The starting design was a 64-residue minibinder that laid two helices against NusG, a transcription termination/antitermination protein from Roseivivax. All structures were computed, and every effect reported here rests on a prediction rather than a measurement.

Target sequence: MDELDPSVHADNWFAAQLKPNGLTIAERNLKRQGFRHFTPKRLETLRRAEKVVTTPRPLFPGYIFVRFDPANPDWRALNATRGLTRIIVDDPRKPQSLPEDFMAALIDRCDEQGLLKAAPALNLGDTVRVVSGPMVDLVSRIEGFDTDGRIKLLMDLMGRETRVSVARRYLEKLSD

Starting binder sequence: MNTPQVTKAILRTLDQIMALIAEGKNDAESPEAFEALDEAAHNLLELLFRTMKEEEEARKGRRQ

Modelled complex:
């Protein structure tokens, strides 16, 4: 779908390699330079001194994503940005952008702080698609939940409505 | 030609691993499994970079 938002069409996403322990200084300098950047994170649960501590950590240690217009030579300032080793490019005249579908999906999976979001809750009546197994690609509505957390679906098998119990990990919630 | 197929497979696999990582509420109970998922995600990203570089180099060689 083509949008008229200039920020969507003017720039591309690129990967940059961080220096060791360079994330914080790179983010600070990228912000100062006016480059949009993105660092996807996950929660890590650690046991420390009899406590359980949950802290964010980078999903891809050693990398940060930066958005810029490769046709604008101002991006070459990134070669001197503190905290970065380099932009990952093959052609010094035209850096290679990341696939837009990948970056859009990755950003959509994260909240405003860059933290991966848990999968959406599944509720009675939700429409789901089976994503693995012998019933892959079937679409059904959730009819209930078993005591072990499996999802009850009503499927048309051989002309009969059949109730099937499927593990949650094999289902994808559909939206209209 | 073959670029979209290999790259798409890498991206789909990475997306599935990220979904599992996001659901990993039990890092403390299965730290080895979640460490393996983290490592797989990182290795797939690096494979993506390498695949994209190789495909670009192949395209440049054909445009002689």
């Amino acid at each position: 779908m083509d949008e008229l938002d200039p920020s969507v069409h003017a720039d591309n996403w690129f990967a940059a390699q961080l220096k060791p322990n360079g994330l914080t200084i790179a983010e600070r300098n990228l912000k100062r330079q006016g480059f949009r950047h993105f660092t996807p994170k996950r929660l890590e649960t650690l046991r420390r001194a009899e406590k359980v501590v949950t802290t964010p950590r980078p999903l891809f240690p050693g990398y940060i994503f930066v958005r810029f217009d490769p046709a604008n030579p101002d991006w070459r300032a990134l070669n001197a940005t503190r905290g970065l080793t380099r932009i990952i490019v093959d052609d010094p005249r035209k850096p290679q952008s990341l696939p837009e579908d990948f970056m859009a999906a990755l950003i959509d999976r994260c909240d405003e702080q860059g933290l991966l979001k848990a999968a959406p809750a599944l509720n009675l009546g939700d429409t789901v698609r089976v994503v693995s197994g012998p019933m892959v690609d079937l679409v059904s509505r959730i009819e209930g939940f078993d005591t072990d957390g499996r999802i009850k679906l009503l499927m048309d098998l051989m002309g009969r409505e059949t109730r099937v119990s499927v593990a949650r990990r094999y289902l994808e919630k559909l939206s209209d | 030609m073959n670029t979209p197929q290999v790259t798409k497979a890498i991206l789909r696999t990475l997306d599935q691993i990220m979904a599992l990582i996001a659901e990993g509420k039990n890092d403390a109970e299965s730290p080895e499994a979640f460490e393996a998922l983290d490592e797989a995600a990182h290795n797939l990203l690096e494979l993506l970079f390498r695949t994209m570089k190789e495909e670009e180099e192949a395209r440049k060689g054909r445009r002689q």

On helix 1 of the binder, Leu11, Leu14 and Met18 covered a hydrophobic surface including the target's Phe60, Phe102 and Leu106, while Asp15 formed a salt bridge with target Arg109. On helix 2, Leu45 and Phe49 lay against target Tyr63 and its neighbours, and Asp38 paired with target Arg42 and Arg57. Each variant was compared with the parent sequence, the best design up to that point.

## Variant 1

With Leu14→Phe, Asp15→Tyr and Asp38→His, the binder was predicted to be far looser than the parent sequence. No reliable placement emerged. Leu14 had rested against target Phe60 and Phe102, and both aspartates had paired with target arginines. Losing those negative charges was a plausible cause, but the swaps could not be separated.

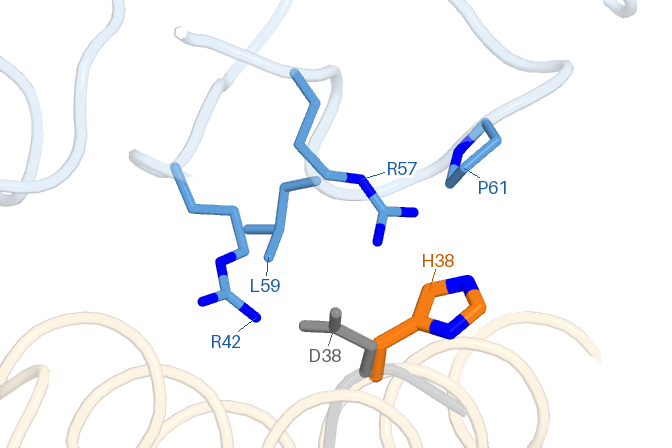
Asp38→His laid onto the earlier pose near target Arg42 and Arg57, with the old side chain gray, the new one orange and target residues blue. Dashes in these pictures mark polar contacts in a single prediction; the text follows the consensus of the predictions, so the two can differ.

## Variant 2

Following Thr7→Ile in helix 1, the binder was expected to bind much less tightly. Thr7 had only grazed target Pro99, and the isoleucine variant could not be placed with confidence. So marginal a contact did not explain so large a loss.

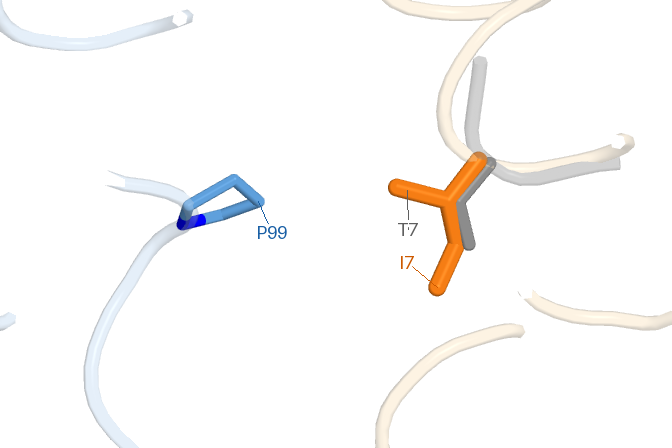
Thr7→Ile laid onto the earlier pose beside target Pro99.

## Variant 3

After Asp15→Glu, modelled binding was far weaker. The aspartate had formed a salt bridge with target Arg109, whereas the variant had no dependable pose. Glutamate keeps the charge but is one methylene longer, suggesting that reach mattered as well as charge at this helix 1 site.

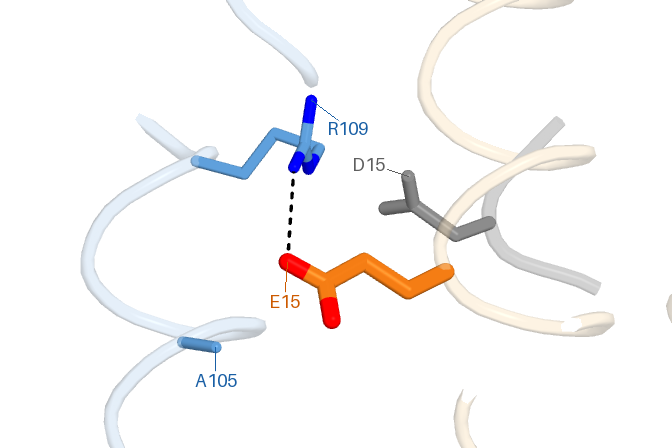
Asp15→Glu with target Ala105 and Arg109.

## Variant 4

Once Glu56→Arg was introduced, the binder was predicted to bind about as before. Near the end of helix 2, the arginine retained contact with target Asp90 and added a salt bridge to Asp91. A positive charge suits this acidic loop, but exposed ion pairs often yield little net benefit. The swap was not retained.

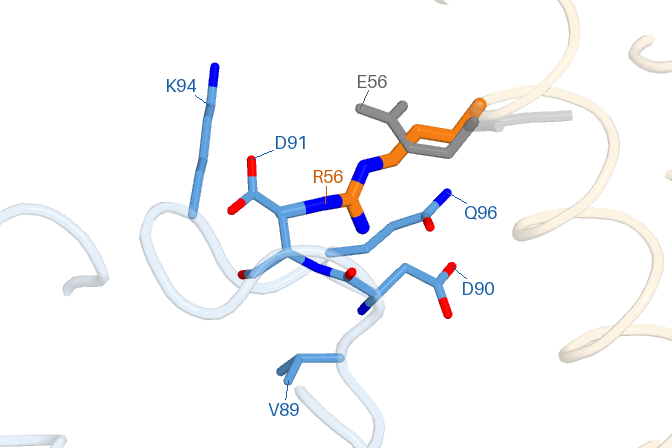
Glu56→Arg near target Asp90, Asp91 and Lys94.

## Variant 5

Introducing Ala28→Pro, Phe34→Ile and Glu56→Arg raised the binder's predicted affinity, and this variant became the parent sequence. In the connecting loop, Pro28 gave up alanine's faint contact with target Arg47. On helix 2, Ile34 skimmed target Arg42 as phenylalanine had, and Arg56 stayed against Asp90. Elsewhere, binder Met18 traded target Arg109 for Phe60, and binder Met52 lost a backbone hydrogen bond to target Gln96.

The contacts offered no clear explanation. Glu56→Arg had been neutral alone, so the gain probably involved at least one of the other swaps, perhaps through the binder's own conformation.

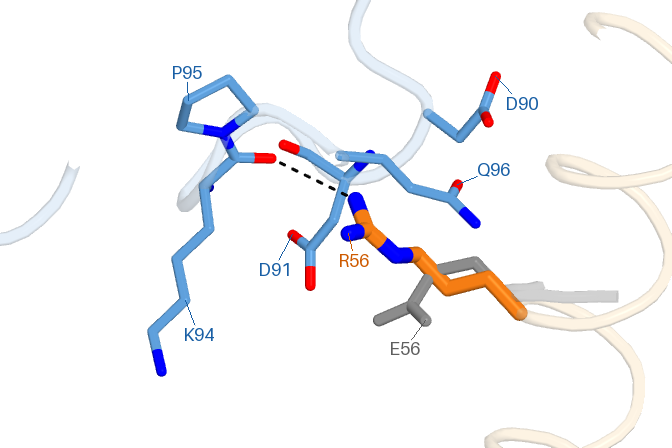
Glu56→Arg with target Asp90, Asp91 and Gln96.

## Variant 6

For Leu11→Phe, the model expected binding to fall. Leucine had fitted against target Pro99 and Phe102; the ring kept Phe102 but exchanged Pro99 for Asp101 and Ala105. Binder Leu45 gained target Phe102, while binder Ile21 lost target Leu59. The bulkier side chain may have disturbed the seating of helix 1.

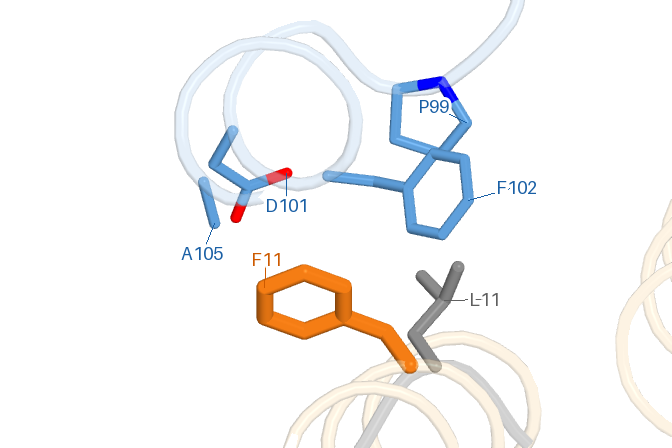
Leu11→Phe among target Pro99, Asp101, Phe102 and Ala105.

## Variant 7

Asp15→Lys gave a binder predicted to be much looser than the parent sequence. No trustworthy pose was found. The swap put a positive charge where aspartate had paired with target Arg109, making repulsion plausible. Together with the glutamate result, this pointed to a need for a short acidic side chain.

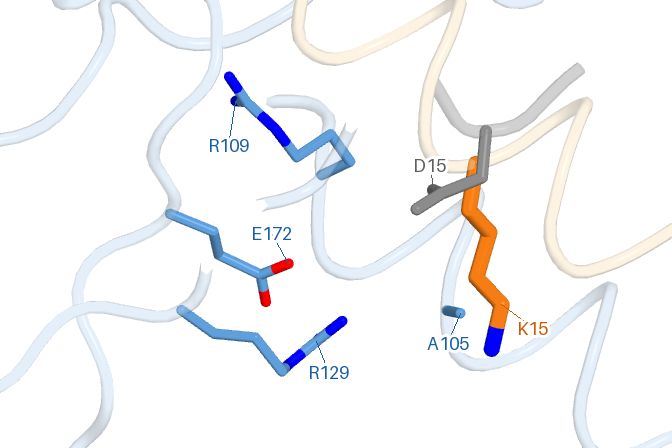
Asp15→Lys with target Ala105, Arg109 and Arg129.

## Variant 8

Following Glu23→Tyr, the binder was expected to bind about as tightly as the parent sequence, which was kept. At the end of helix 1, glutamate had lain against target Arg168 and Arg169. Tyrosine held only Arg169, while binder Ala19 gained target Val131. Aromatic rings can sit favorably against arginine, which may have offset the lost charge.

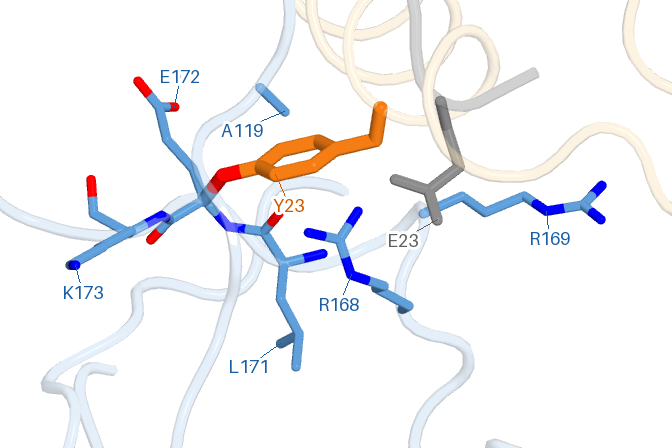
Glu23→Tyr near target Arg168 and Arg169.

## Variant 9

After Ile10→Val, Met18→Arg and Asp27→Ala, computed binding was far weaker. The pose shifted, and Arg18 left methionine's hydrophobic partners, target Phe60 and Leu106. It hydrogen-bonded to the backbone of target Lys117 and Ala118 but came close to the like-charged Arg109. Val10 gained target Phe102, and loop position 27 remained without a stable contact.

Binder Leu11, Leu14 and Ile21 each lost a hydrophobic partner. A charge in this nonpolar patch could have displaced the helix, although Met18→Arg was not tested alone.

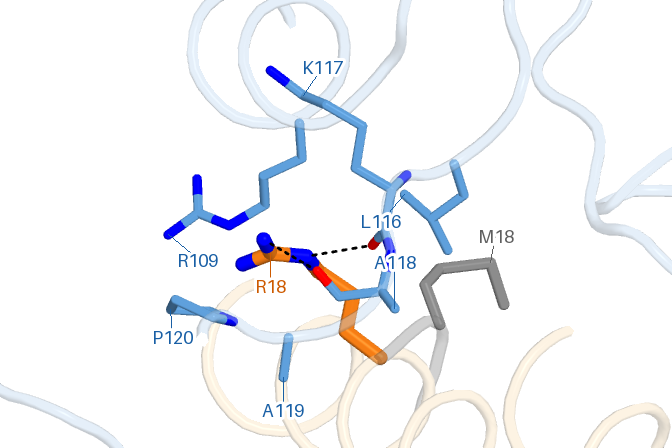
Met18→Arg near target Arg109, Lys117 and Ala118, with the old binder laid onto the new pose.

## Variant 10

Once Leu11→Pro was made, the binder was predicted to bind far more loosely. Proline lost leucine's contacts with target Pro99 and Phe102 and merely brushed Arg109. The pose moved, drawing binder Leu14 and Met18 off target Phe60 and bringing binder Arg12 near the like-charged target Arg129. Proline lacks a backbone amide hydrogen, so it probably distorted helix 1 besides removing a hydrophobic anchor.

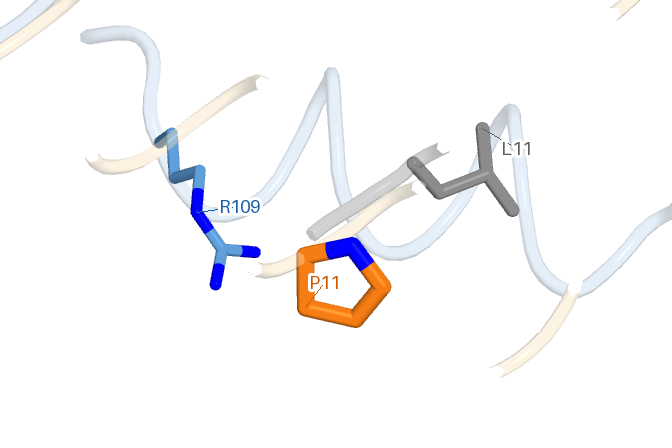
Leu11→Pro beside target Arg109, with the old binder laid onto the new pose.

## Variant 11

Introducing Ala19→Leu, Asp38→Glu and Ala41→Ser lowered predicted affinity. Glu38 preserved the salt bridges to target Arg42 and Arg57 and also leaned against Arg42. Leu19 and Ser41, like the alanines they replaced, made only glancing contacts, including target Arg109 and Phe60 respectively. These small changes did not account for the decline or single out a swap.

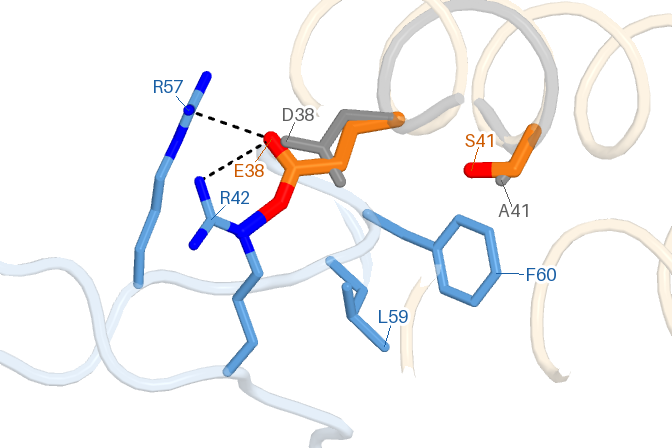
Asp38→Glu and Ala41→Ser with target Arg42, Arg57, Leu59 and Phe60.

## Variant 12

For Gln16→Met, Ala19→Ile and Leu45→Ala, the model expected binding to fall steeply. The binder adopted a different pose, in which Met16 and Ile19, both replacing peripheral residues, met target Arg169. Ala45 kept none of leucine's contacts with target Phe60, Tyr63 and Phe65. Vacating that aromatic cluster was a likely contributor, though its effect was not isolated.

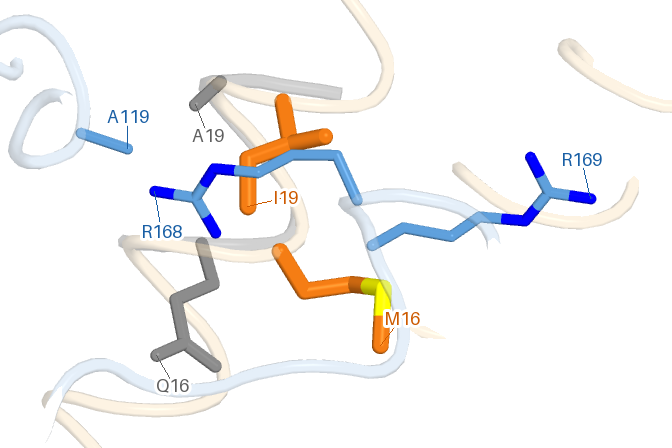
Ala19→Ile and Gln16→Met near target Ala119, Arg168 and Arg169, with the old binder laid onto the new pose.

## Variant 13

With Leu11→Tyr, Ala19→Tyr and Glu46→Tyr, the binder was predicted to be far looser than the parent sequence. Its placement was uncertain. Large rings replaced the leucine against target Pro99 and Phe102, the alanine near Arg109, and the glutamate hydrogen-bonded to Tyr63. Crowding at position 11 would agree with the phenylalanine result, but any of the swaps could have contributed.

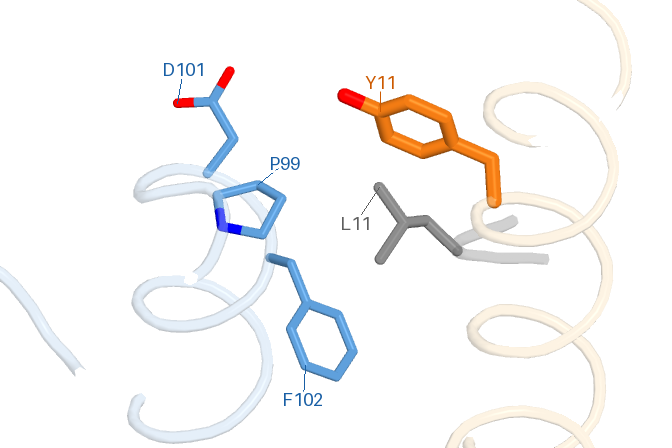
Leu11→Tyr laid onto the earlier pose near target Pro99, Asp101 and Phe102.

## Variant 14

Following Asn26→Gly, the binder was expected to bind much more tightly, and this variant became the parent sequence. The loop asparagine had hydrogen-bonded to the backbone of target Ala119, whereas glycine only grazed target Thr45. The pose shifted, bringing binder Thr7 and Ile10 onto target Phe102, and Ile10 onto Phe60 as well. Binder Leu11, Leu14 and Met18 gave up target Pro99, Phe102 and Phe60, respectively.

Glycine tolerates backbone angles that other residues disfavor. That freedom, or release from the hydrogen bond, may have let helix 1 settle more favorably.

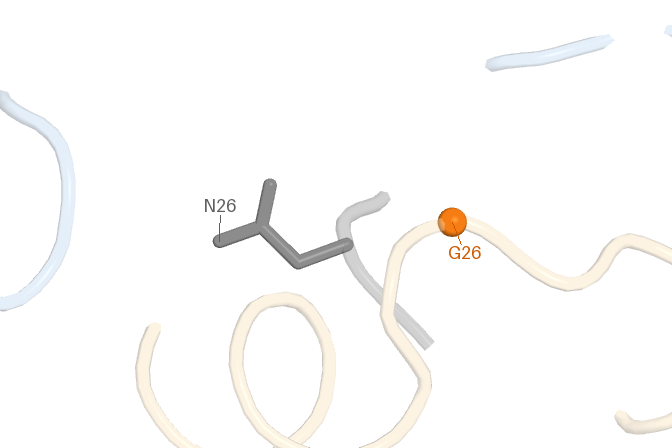
Asn26→Gly with the old binder laid onto the new pose and no target residue near enough to be drawn.

## Variant 15

After Leu11→Trp, Phe49→Leu and Met52→Tyr, modelled binding was far weaker. Trp11 kept the partners leucine had in the new pose, target Phe102, Ala105, Leu106 and Arg109. On helix 2, Leu49 lost phenylalanine's hold on target Ala15, Tyr63 and Ile88 and met Leu98 instead, while Tyr52 moved from Gln96 toward Pro99. Binder Thr7 also left target Phe102, and binder Glu29 lost its salt bridge to target Arg47. Excess bulk at position 11 and too little at 49 were both possible causes.

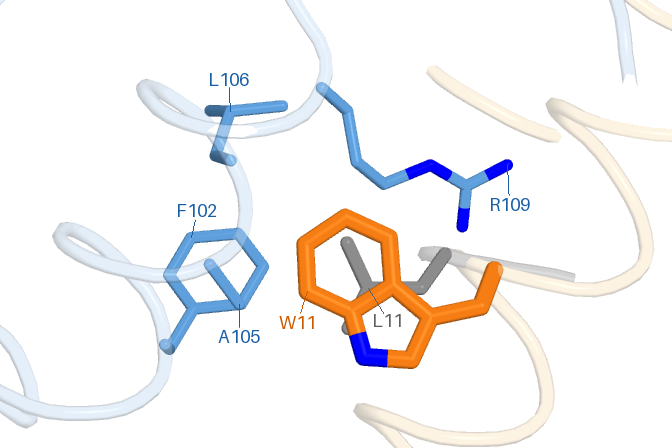
Leu11→Trp among target Phe102, Ala105, Leu106 and Arg109.

## Variant 16

Once Arg12→Met, Leu14→Arg and Glu46→Lys were combined, the binder was predicted to bind much more loosely. No convincing pose remained. Met12 removed a positive charge near target Arg129, but Arg14 introduced one where leucine had met target Leu59 and Phe60, and Lys46 replaced the hydrogen-bond partner of target Tyr63. The latter two swaps may have outweighed any relief of repulsion.

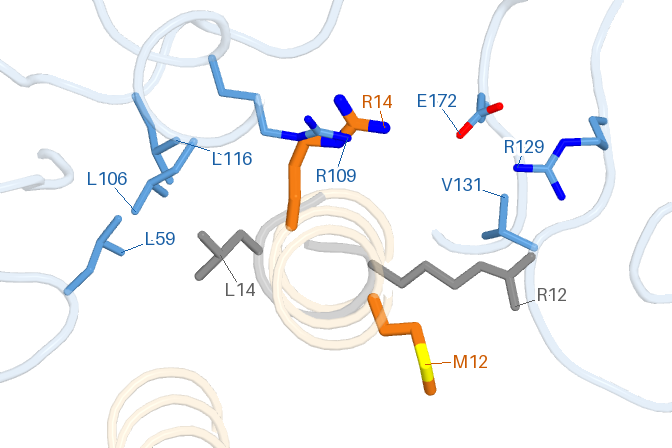
Leu14→Arg and Arg12→Met laid onto the earlier pose near target Leu59, Leu106 and Arg129.

## Variant 17

Introducing Leu11→Val, Asp38→Gln and Ala41→Tyr sharply lowered predicted affinity. The complex could not be modelled reliably. Valine shortened the side chain facing target Phe102 and Leu106, glutamine removed the charge paired with Arg42 and Arg57, and tyrosine added bulk beside Phe60. Each was a plausible liability, and their effects could not be distinguished.

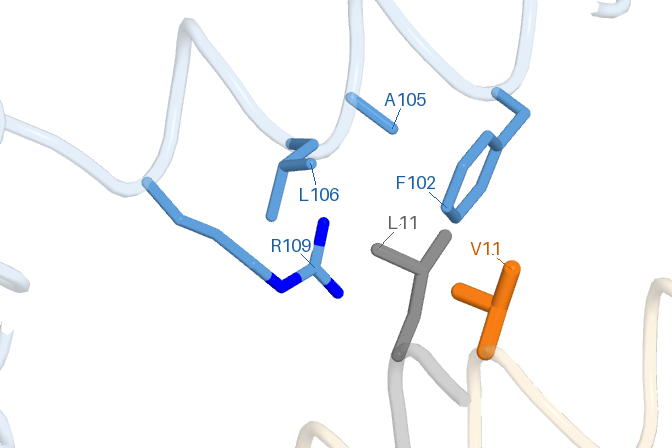
Leu11→Val laid onto the earlier pose among target Phe102, Ala105, Leu106 and Arg109.

## Final design

The best design was variant 14, carrying Asn26→Gly, Ala28→Pro, Phe34→Ile and Glu56→Arg. Its interface was modelled with confidence, and it was predicted to bind far more strongly than the starting design.

Final binder sequence: MNTPQVTKAILRTLDQIMALIAEGKGDPESPEAIEALDEAAHNLLELLFRTMKEEREARKGRRQ

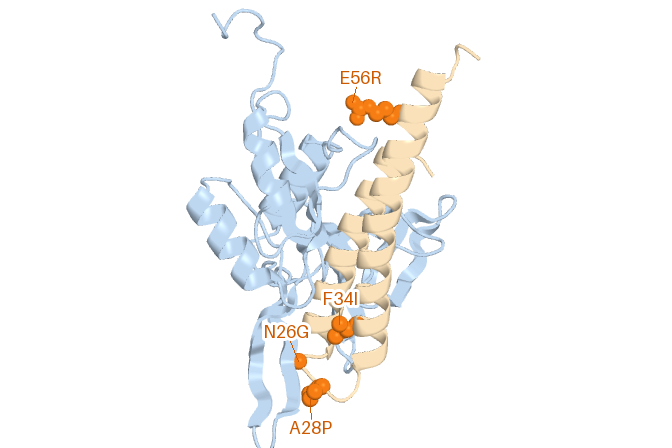
The whole final complex, with the target pale blue, the binder pale orange and side chains that differ from the start as orange spheres.

The predictions favored a hydrophobic centre, with binder Ile10, Leu11 and Leu14 covering target Leu59, Phe60, Phe102 and Leu106, Met18 against Leu116, and Leu45 and Phe49 flanking Tyr63. Leucine fared best at position 11, where phenylalanine and proline each weakened computed binding. Threonine was preferred to isoleucine at position 7.

Around this centre, the favored design met target arginines with acidic side chains: Asp15 with Arg109, Asp38 with Arg42 and Arg57, Glu29 with Arg47, and Glu23 with Arg169. Position 15 accepted neither glutamate nor lysine, whereas positions 23 and 56 were more tolerant. Binder His42 and Glu46 supplied hydrogen bonds to the target's Pro61 backbone and Tyr63.

On the weaker evidence of combined swaps, the predictions argued against positive charge at binder positions 14 and 18, smaller side chains at 45 and 49, and loss of the negative charge at 38. They strongly favored glycine at loop position 26, which made almost no target contact itself but appeared to govern how the binder sat.